An aspartate on the face of a helix, with a phenylalanine one turn away and arginines nearby, marked the site on this corrinoid adenosyltransferase from Bacilli. The binder was an antibody Fv. All structures were computed, and any gain or loss of binding was likewise a prediction, not a measurement.

Target: MKVYTKGGDKGKTSLIGGKRVNKGNKRVEAYGTTDEINSQVGLSICEVKELRNSQELVAELTEVQNYLFDCGTDLANVSDEMPFMITSEHIKWLEDRIDGHTEKLPKIERFILPGGNKASCQLHIARTITRRAERAVASLIEEEEIPTDAFKFLNRLSDYFFVVARLANVLGEEEEHFYERSKIVFH

Starting Fv: VH: EVQLVESGPALVKPTQTLTLTCSFSGFPDPDEVRSVSWIRQPPGKALEWLALISTPDDSEYITYSSSLKTRLTISKDTSKSQVVLTMTNMDPVDTATYYCARDELYESRQTMYFDLWGRGTLVTVSS VL: QPVLTQPPSASGTPGQRVTISCSGSSSNFDDLDISWYQQVPGTAPKLLIYGNYDRASGVPDRFSGSKSATSASLAISGLQSEDEADYYCAAFLLGGGSIHVFGGGTKLTVL

Co-folded model of the target and the binder:
């Protein structure tokens, strides 16, 4: 089993009378970005484990790392021979975790700036990398069959990172940073 | 079952002030309608956002389209579960269907979209 | 303020897949989340897609959204005659200008 695809070995494909744009770059970018997310989660765990009462969040983020590895495997898989590892159950798991954490978080009254303690900052970086991965995968949907559940997982995962970045500030007793120029109040 | 319903005059003379009302109907708790925008659409033309009022508690946040802000006032009457828009100095180019819509928050993306629209009310400004 | 540019028209035949583009003039388009609205002639707009990709309740799977750094797209697969409508993209922005912006709209004709 390969944890790394040779998607780049397919290179450019010529069309009649011209050259095709290199589609392998988009799939390699998607796979590589999931590896980048996973590395960022590892760094986030280093900061999260220093917070009080963080043991359950650390275990949760470690499970996310396992699912990110599986997600990358699915995205790298150009074969129809094996069932995809990421399923609707993984997406539901994320949604259940989001809902559970959100119940314990203060209601959002203003727009939040990414910030606070180091753990929260690192989780916000994971969030933004995940949004970049989503866009890379979304562009593939227009051109080829891709694992739908892996895409849905990445889409939900960015929402998850927002929630746990807030949780990291709560666990560290750090105030949230608000966008002062909005003047929009939600609650 | 839940609805936003626009009401106001169908015909307005130039220079008059238009007053439009957005009523909340069928909501279990009308105070859960926290953010409302007004949007207009001239016949055959694109949608144009006009104003927002957000009232999560007793406080208000209000913002207007930058091009129309001197002509617009938005307010909320919580006792009647209504949002009111006034637009001064009406001109024939302001002939449009006026919609109210609920602004819904996507918390984790910190963005807003319109998840519920009124049916719209056509306002004609005579020439 | 970003300007959201849509083609003024699009067309397809039943069963085909059609896409409607929404491109931004602003360097920060990559950070925007796009919503999509369907307006059947004579009716109010209806939410189809929010957050670039998420379908509103009751919207069929054949509607989907995509997003890149400079553009967004609405795709309609298995085109049906009732899909004939105007389609608008929209963005939300924090800042000192207008906080909601609509594209110019695309009239979709089903042939």
């Amino acid at each position: 089993m390969k944890v790394y695809t040779k998607g780049g070995d397919k290179g450019k494909t010529s069309l009649i009378g011209g050259k095709r744009v290199n589609k392998g770059n988009k799939r390699v970018e998607a796979y590589g970005t999931t590896d980048e997310i996973n590395s960022q989660v590892g760094l986030s765990i280093c900061e999260v484990k220093e917070l009080r009462n963080s043991q359950e969040l650390v275990a949760e983020l470690t499970e996310v790392q396992n699912y990110l590895f599986d997600c990358g495997t699915d995205l790298a898989n150009v074969s129809d021979e094996m069932p995809f590892m990421i399923t609707s159950e993984h997406i539901k798991w994320l949604e259940d975790r989001i809902d559970g954490h959100t119940e314990k978080l203060p209601k959002i009254e203003r727009f939040i700036l990414p910030g606070g303690n180091k753990a929260s900052c690192q989780l916000h970086i994971a969030r933004t990398i995940t949004r970049r991965a989503e866009r890379a995968v979304a562009s593939l949907i227009e051109e080829e069959e891709i694992p739908t559940d892996a895409f849905k997982f990445l889409n939900r995962l960015s929402d998850y990172f927002f929630v746990v970045a807030r949780l990291a500030n709560v666990l560290g007793e750090e105030e949230e940073h608000f966008y002062e120029r909005s003047k929009i109040v939600f609650h | 079952e839940v609805q936003l319903v626009e009401s106001g005059p169908a015909l307005v003379k130039p220079t008059q002030t238009l007053t439009l009302t957005c009523s909340f109907s069928g909501f279990p708790d009308p105070d859960e309608v926290r953010s409302v925008s007004w949007i207009r659409q001239p016949p055959g033309k694109a949608l144009e956002w006009l104003a927002l009022i957000s009232t999560p508690d007793d406080s208000e946040y209000i913002t207007y389209s930058s091009s129309l802000k001197t002509r617009l006032t938005i307010s909320k009457d919580t006792s009647k579960s209504q949002v009111v828009l006034t637009m001064t100095n009406m001109d024939p180019v302001d002939t449009a269907t006026y919609y109210c819509a609920r602004d819904e928050l996507y918390e984790s993306r910190q963005t807003m979209y319109f998840d519920l629209w009124g049916r719209g009310t056509l306002v004609t400004v005579s020439s | 303020q970003p300007v959201l540019t849509q083609p003024p028209s699009a067309s397809g035949t039943p069963g085909q897949r059609v896409t409607i583009s929404c491109s931004g003039s602003s360097s920060n388009f990559d950070d925007l989340d796009i919503s999509w609205y369907q307006q059947v002639p004579g009716t109010a707009p209806k939410l189809l897609i929010y957050g670039n990709y998420d379908r509103a309740s009751g919207v069929p799977d054949r509607f989907s959204g995509s997003k890149s750094a400079t553009s967004a797209s609405l795709a309609i697969s298995g085109l049906q005659s009732e899909d004939e409508a105007d389609y608008y993209c929209a963005a939300f922005l924090l800042g000192g200008g207008s906080i909601h912006v609509f594209g110019g709209g695309t009239k979709l004709t089903v042939l």

Numbering is sequential along each chain. Binder residues are marked VH or VL, and unmarked residues are the target's.

The first variant was VH S108Y with VL D54E/L94R. VH S108, in CDR-H3, had hydrogen-bonded to D159 and touched F162, VL D54 had bonded to N155, and VL L94 had rested against F111, Y179 and S182. Predicted affinity turned out much higher, and this became the parent sequence. The tyrosine lay against I98, D159, F162 and V163 and hydrogen-bonded to T102, while the glutamate added a salt bridge to R156 and the arginine kept F111 and Y179. Filling a largely hydrophobic patch probably helped, though the three edits shared the credit.

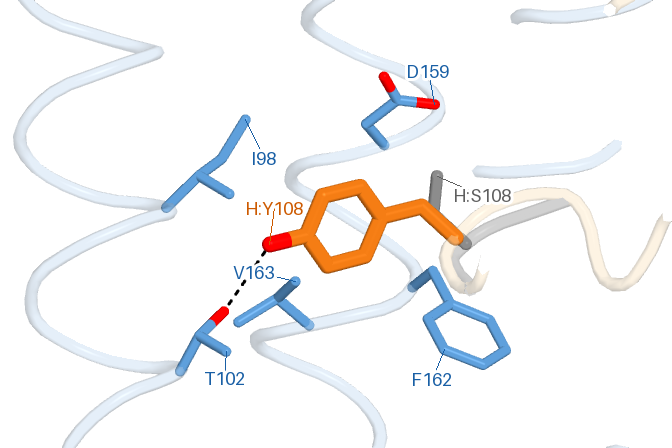
VH S108Y beside I98, T102, D159, F162 and V163, with the old side chain gray, the new one orange and the target's residues blue. The close-ups each come from a single predicted structure, whose polar contacts are dashed; the description keeps to bonds found in a majority of the models.

Next came VH S54G/L105D/R109I with VL D30F. VH S54 had bonded to the V185 backbone and VH L105 had touched F186. VH R109 had formed salt bridges with E134 and D159, and VL D30 one with R135. In terms of predicted binding, the variant was far inferior to the parent sequence. No reliable pose emerged, but removing salt bridges and putting a charge beside F186 were both plausible costs.

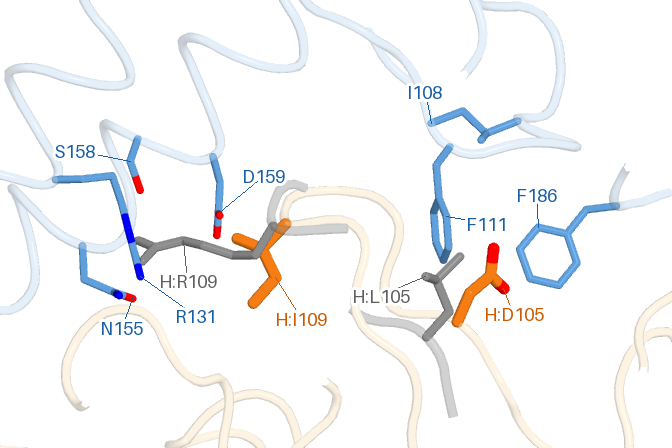
VH R109I and L105D, with I108, F111, R131, N155, S158, D159 and F186.

VH S54I/T55S with VL Y53M replaced the serine bonded to V185, a threonine with no lasting contact, and a CDR-L2 tyrosine lying on E134, A138 and F151. Versus the parent sequence, it was predicted to bind better, and it was carried forward. The isoleucine traded the hydrogen bond for contact with I184, and the methionine settled against F151, K152 and N155, perhaps fitting better through its flexibility. VL D30 exchanged its salt bridge to R135 for a backbone hydrogen bond.

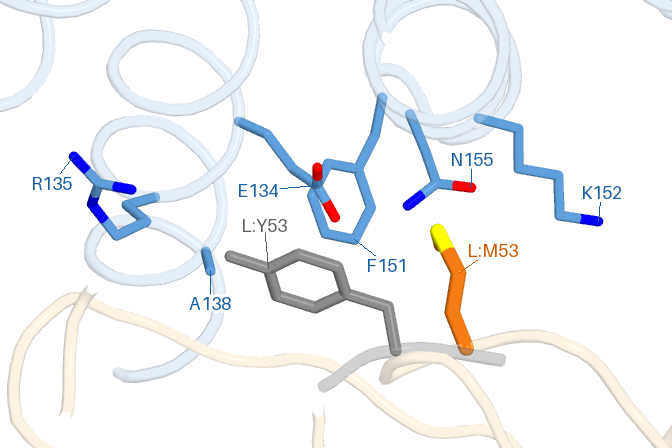
VL Y53M, with E134, R135, A138, F151, K152 and N155.

The following variant was VH Y61L/Y108F with VL D30A/D33L. VH Y61 had lain along K183 and I184, VH Y108 had reached T102, VL D30 had bonded to R135, and VL D33 had paired with R131. The modelled interaction suffered badly, and the pose shifted. The phenylalanine kept the tyrosine's packing but lacked the hydroxyl for T102, VH L61 only grazed the target, and both VL polar links vanished. Hydrophobic contact apparently could not replace them.

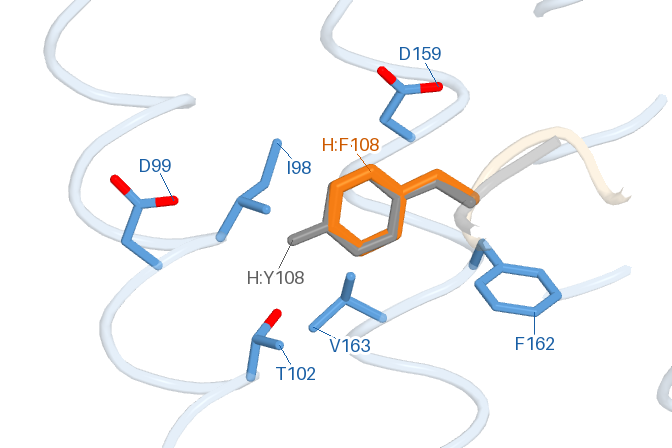
VH Y108F, with I98, D99, T102, D159, F162 and V163.

In VH S35V/L52G/I54S/D57E, only the isoleucine, on I184, had been in steady contact. Against the parent sequence, this variant won on predicted affinity and took its place. The restored serine regained the V185 backbone bond while touching I184, and VH V35 and R34 now met F186. VH G52 and E57 made no lasting contact. Closer packing around the C-terminal tail was a likely reason, but the serine alone could not be credited, since an earlier gain had accompanied its removal.

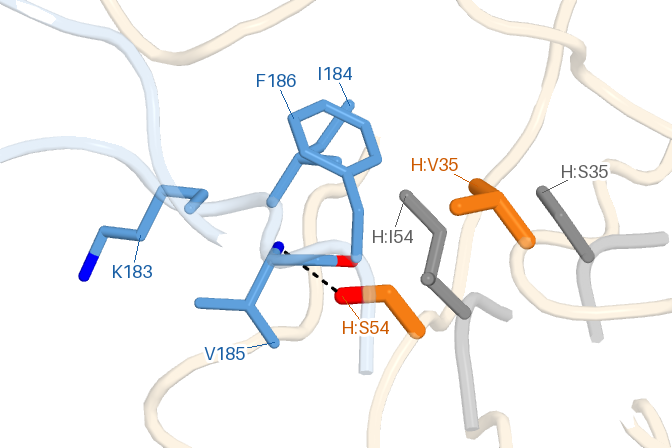
VH I54S and S35V, with K183, I184, V185 and F186.

VH S54T/Y106K with VL F92M/R94S altered that serine again, along with a tyrosine hydrogen-bonded to D159 and two CDR-L3 residues on F111. Relative to the parent sequence, it was expected to bind far worse. A lysine might have complemented D159, but the complex could not be modelled with confidence. Losing two aromatic rings at once may have outweighed any attraction.

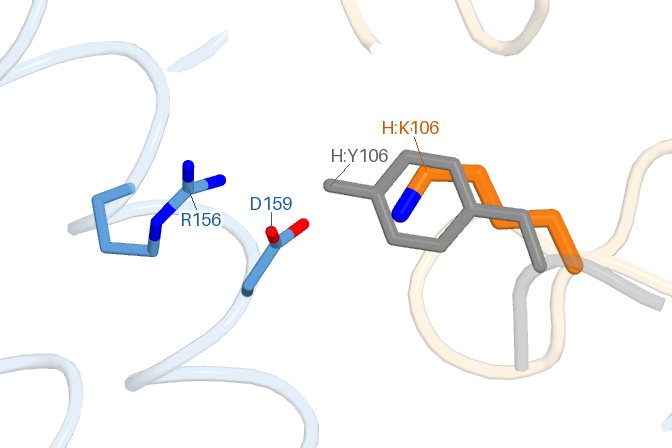
VH Y106K, with R156 and D159.

VH Y106Q/R109Q with VL F92L/G96S changed two partners of D159, the phenylalanine on F111 and I184, and a glycine that brushed Y179. Computed affinity came out much lower, with no dependable pose. Glutamine can donate hydrogen bonds, but it has neither the tyrosine's ring nor the charge with which the arginine had bridged E134 and D159.

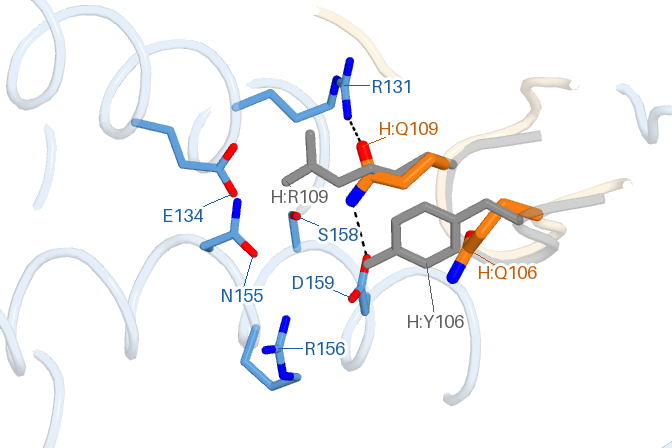
VH R109Q and Y106Q, with R131, E134, N155, R156, S158 and D159.

VH Y61E/Y106K/R109L replaced the same two partners of D159, plus a CDR-H2 tyrosine that by then bonded to R110 and lay on K183 and V185. For binding, the predictions put it far below the parent sequence. The pose was again uncertain, so a lysine at VH 106 apparently did not make up for the lost arginine, at least in this combination.

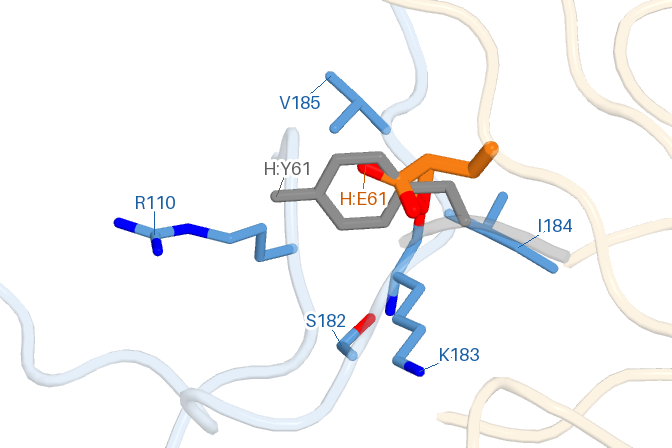
VH Y61E, with R110, S182, K183, I184 and V185.

VH Y108L/M112I with VL D30Q/M53W changed the tyrosine spanning I98 to V163, a methionine on F111 and F186, the aspartate at R135 and the methionine on F151. Versus the parent sequence, modelled binding was much weaker. The leucine no longer reached I98 or T102, and the isoleucine lost F111. The glutamine kept its R135 contacts and the tryptophan still touched F151, so the shorter reach in CDR-H3 seemed the likelier cause.

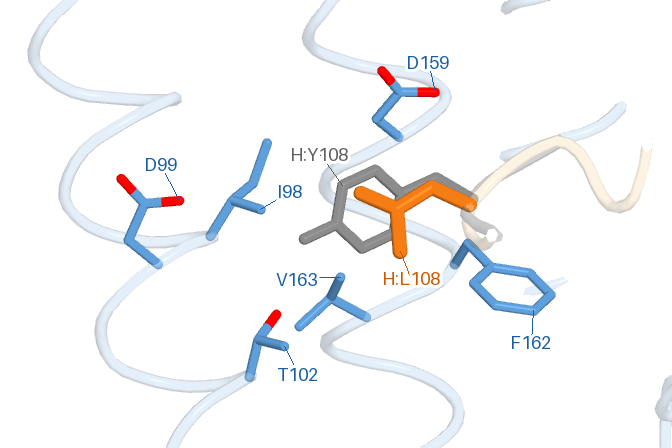
VH Y108L, with I98, D99, T102, D159, F162 and V163.

Then came VH V35Y/Y61F/Y106N with VL F92L, at positions that had engaged F186, R110, D159 and F111, respectively. The predicted interaction suffered heavily. VH Y35 bonded to the E109 backbone instead of touching F186, VH F61 lost R110 and moved to R181 and S182, and VH N106 made no stable contact. VL L92 kept F111 but lost I184. With the bond from VH S54 to V185 also gone, the hold on the tail seemed to have loosened.

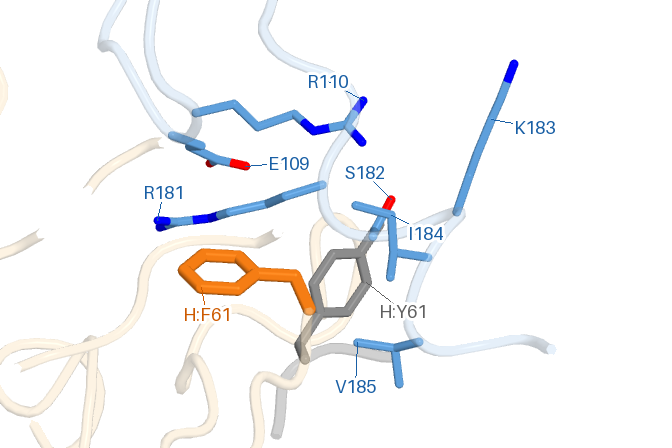
VH Y61F, with E109, R110, R181, S182, K183, I184 and V185.

VH L105I/Y106R with VL S98G edited the leucine on F186, the tyrosine on D159 and a serine bonded to the K183 backbone. Against the parent sequence, it lost by a wide margin on computed affinity. The arginine did form a salt bridge with D159, but it also sat near the like charge of R156, which may have offset the benefit. The pose shifted, and the other two positions lost touch with the target.

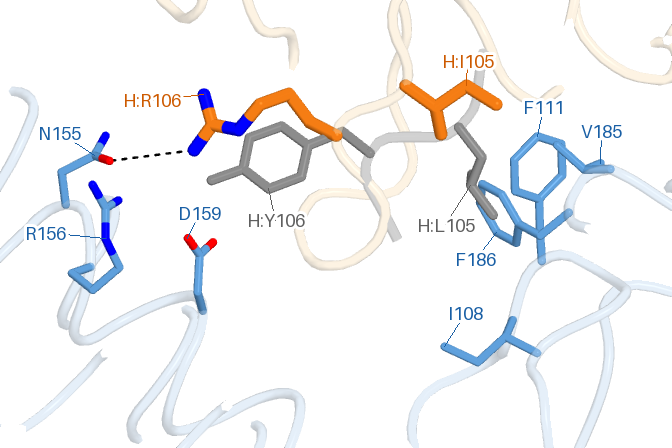
VH Y106R and L105I, with I108, F111, N155, R156, D159, V185 and F186.

VH S54N/Y61E with VL D31S replaced hydrogen-bond partners of V185, R110 and R131. Relative to the parent sequence, it was predicted to bind worse. The asparagine preserved the V185 bond and the glutamate still lay along the tail, which may have limited the damage. However, the bonds to R110 and R131 disappeared, and VH R34 and V35 left F186.

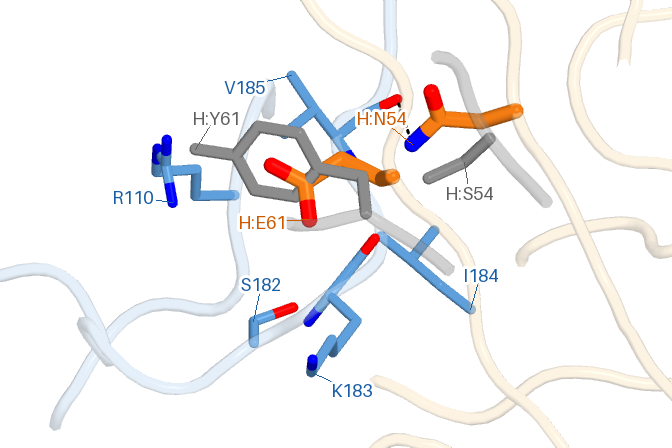
VH Y61E and S54N, with R110, S182, K183, I184 and V185.

VH L105A/Q110M with VL G95T changed the leucine on F186, a glutamine that bonded to the I112 backbone amid F111 and F162, and a glycine grazing Y179. Affinity was predicted to fall sharply. The methionine kept the glutamine's packing but not its hydrogen bond, and although the alanine still touched the tail, VH S54 lost V185. The two missing backbone bonds offered a plausible explanation.

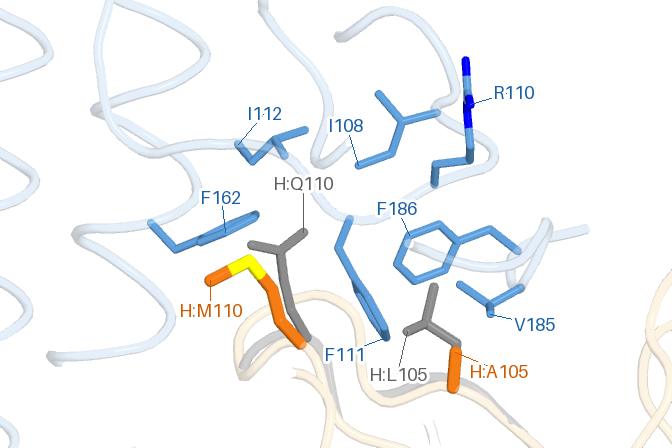
VH Q110M and L105A, with I108, R110, F111, I112, F162, V185 and F186.

VH Y106D/Y108V with VL D30E/D33Q replaced both tyrosines at D159 and the aspartates facing R135 and R131. In modelled binding, it was far inferior to the parent sequence. VH D106 made no steady contact, perhaps repelled by D159, and the valine reached only D159 and F162. VL E30 gained a salt bridge to R135, but the one to R131 was lost, as was that between VH R109 and E134.

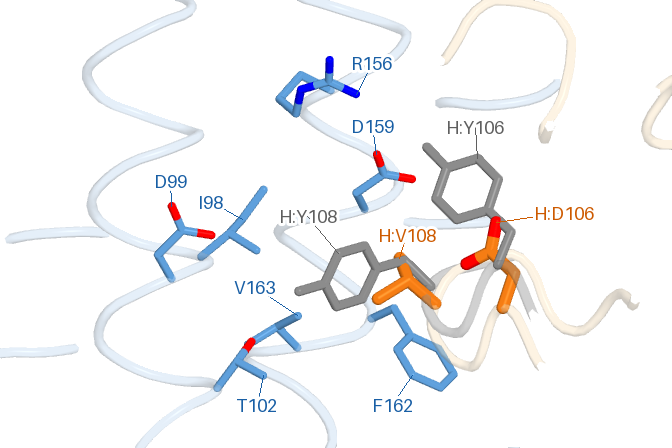
VH Y108V and Y106D, with I98, D99, T102, R156, D159, F162 and V163.

The best design overall carried VH S35V/L52G/T55S/D57E/S108Y and VL Y53M/D54E/L94R. It was predicted to bind far better than the starting Fv, with a confidently modelled interface.

Final Fv: VH: EVQLVESGPALVKPTQTLTLTCSFSGFPDPDEVRVVSWIRQPPGKALEWLAGISSPEDSEYITYSSSLKTRLTISKDTSKSQVVLTMTNMDPVDTATYYCARDELYEYRQTMYFDLWGRGTLVTVSS VL: QPVLTQPPSASGTPGQRVTISCSGSSSNFDDLDISWYQQVPGTAPKLLIYGNMERASGVPDRFSGSKSATSASLAISGLQSEDEADYYCAAFLRGGGSIHVFGGGTKLTVL

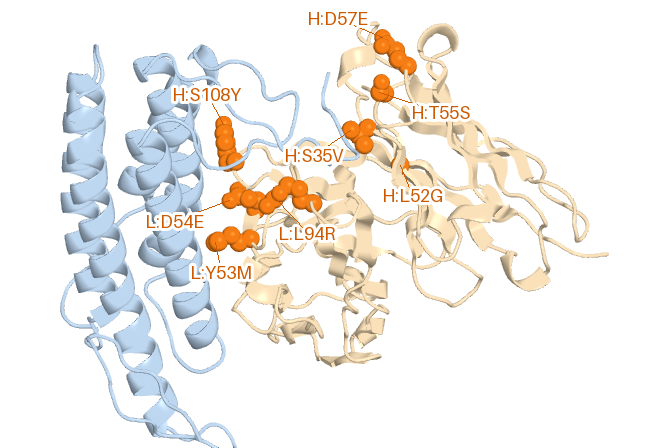
The final complex, with the target pale blue, the binder pale orange and the side chains that differ from the start as orange spheres.

Because edits always came in groups, the preferences at single positions remained inferences. The predictions favored a CDR-H3 built around D159: tyrosine at VH 106 to bond to it, arginine at VH 109 to bridge it and E134, and tyrosine at VH 108 to cover I98, F162 and V163 while reaching T102. Glutamine at VH 110 supplied a bond to the I112 backbone.

Around F111 and the tail, they favored hydrophobic side chains at VH 35, 105 and 112, phenylalanine at VL 92, tyrosine at VH 61, and serines at VH 54 and VL 98 for backbone bonds. On the helices, acids at VL 33 and 54 suited R131 and R156, and methionine at VL 53 suited F151. They argued against shrinking the interface aromatics, placing a charge at VH 106, neutralizing VH R109, or giving up the hydrogen bonds to T102, R110 and I112 for packing alone.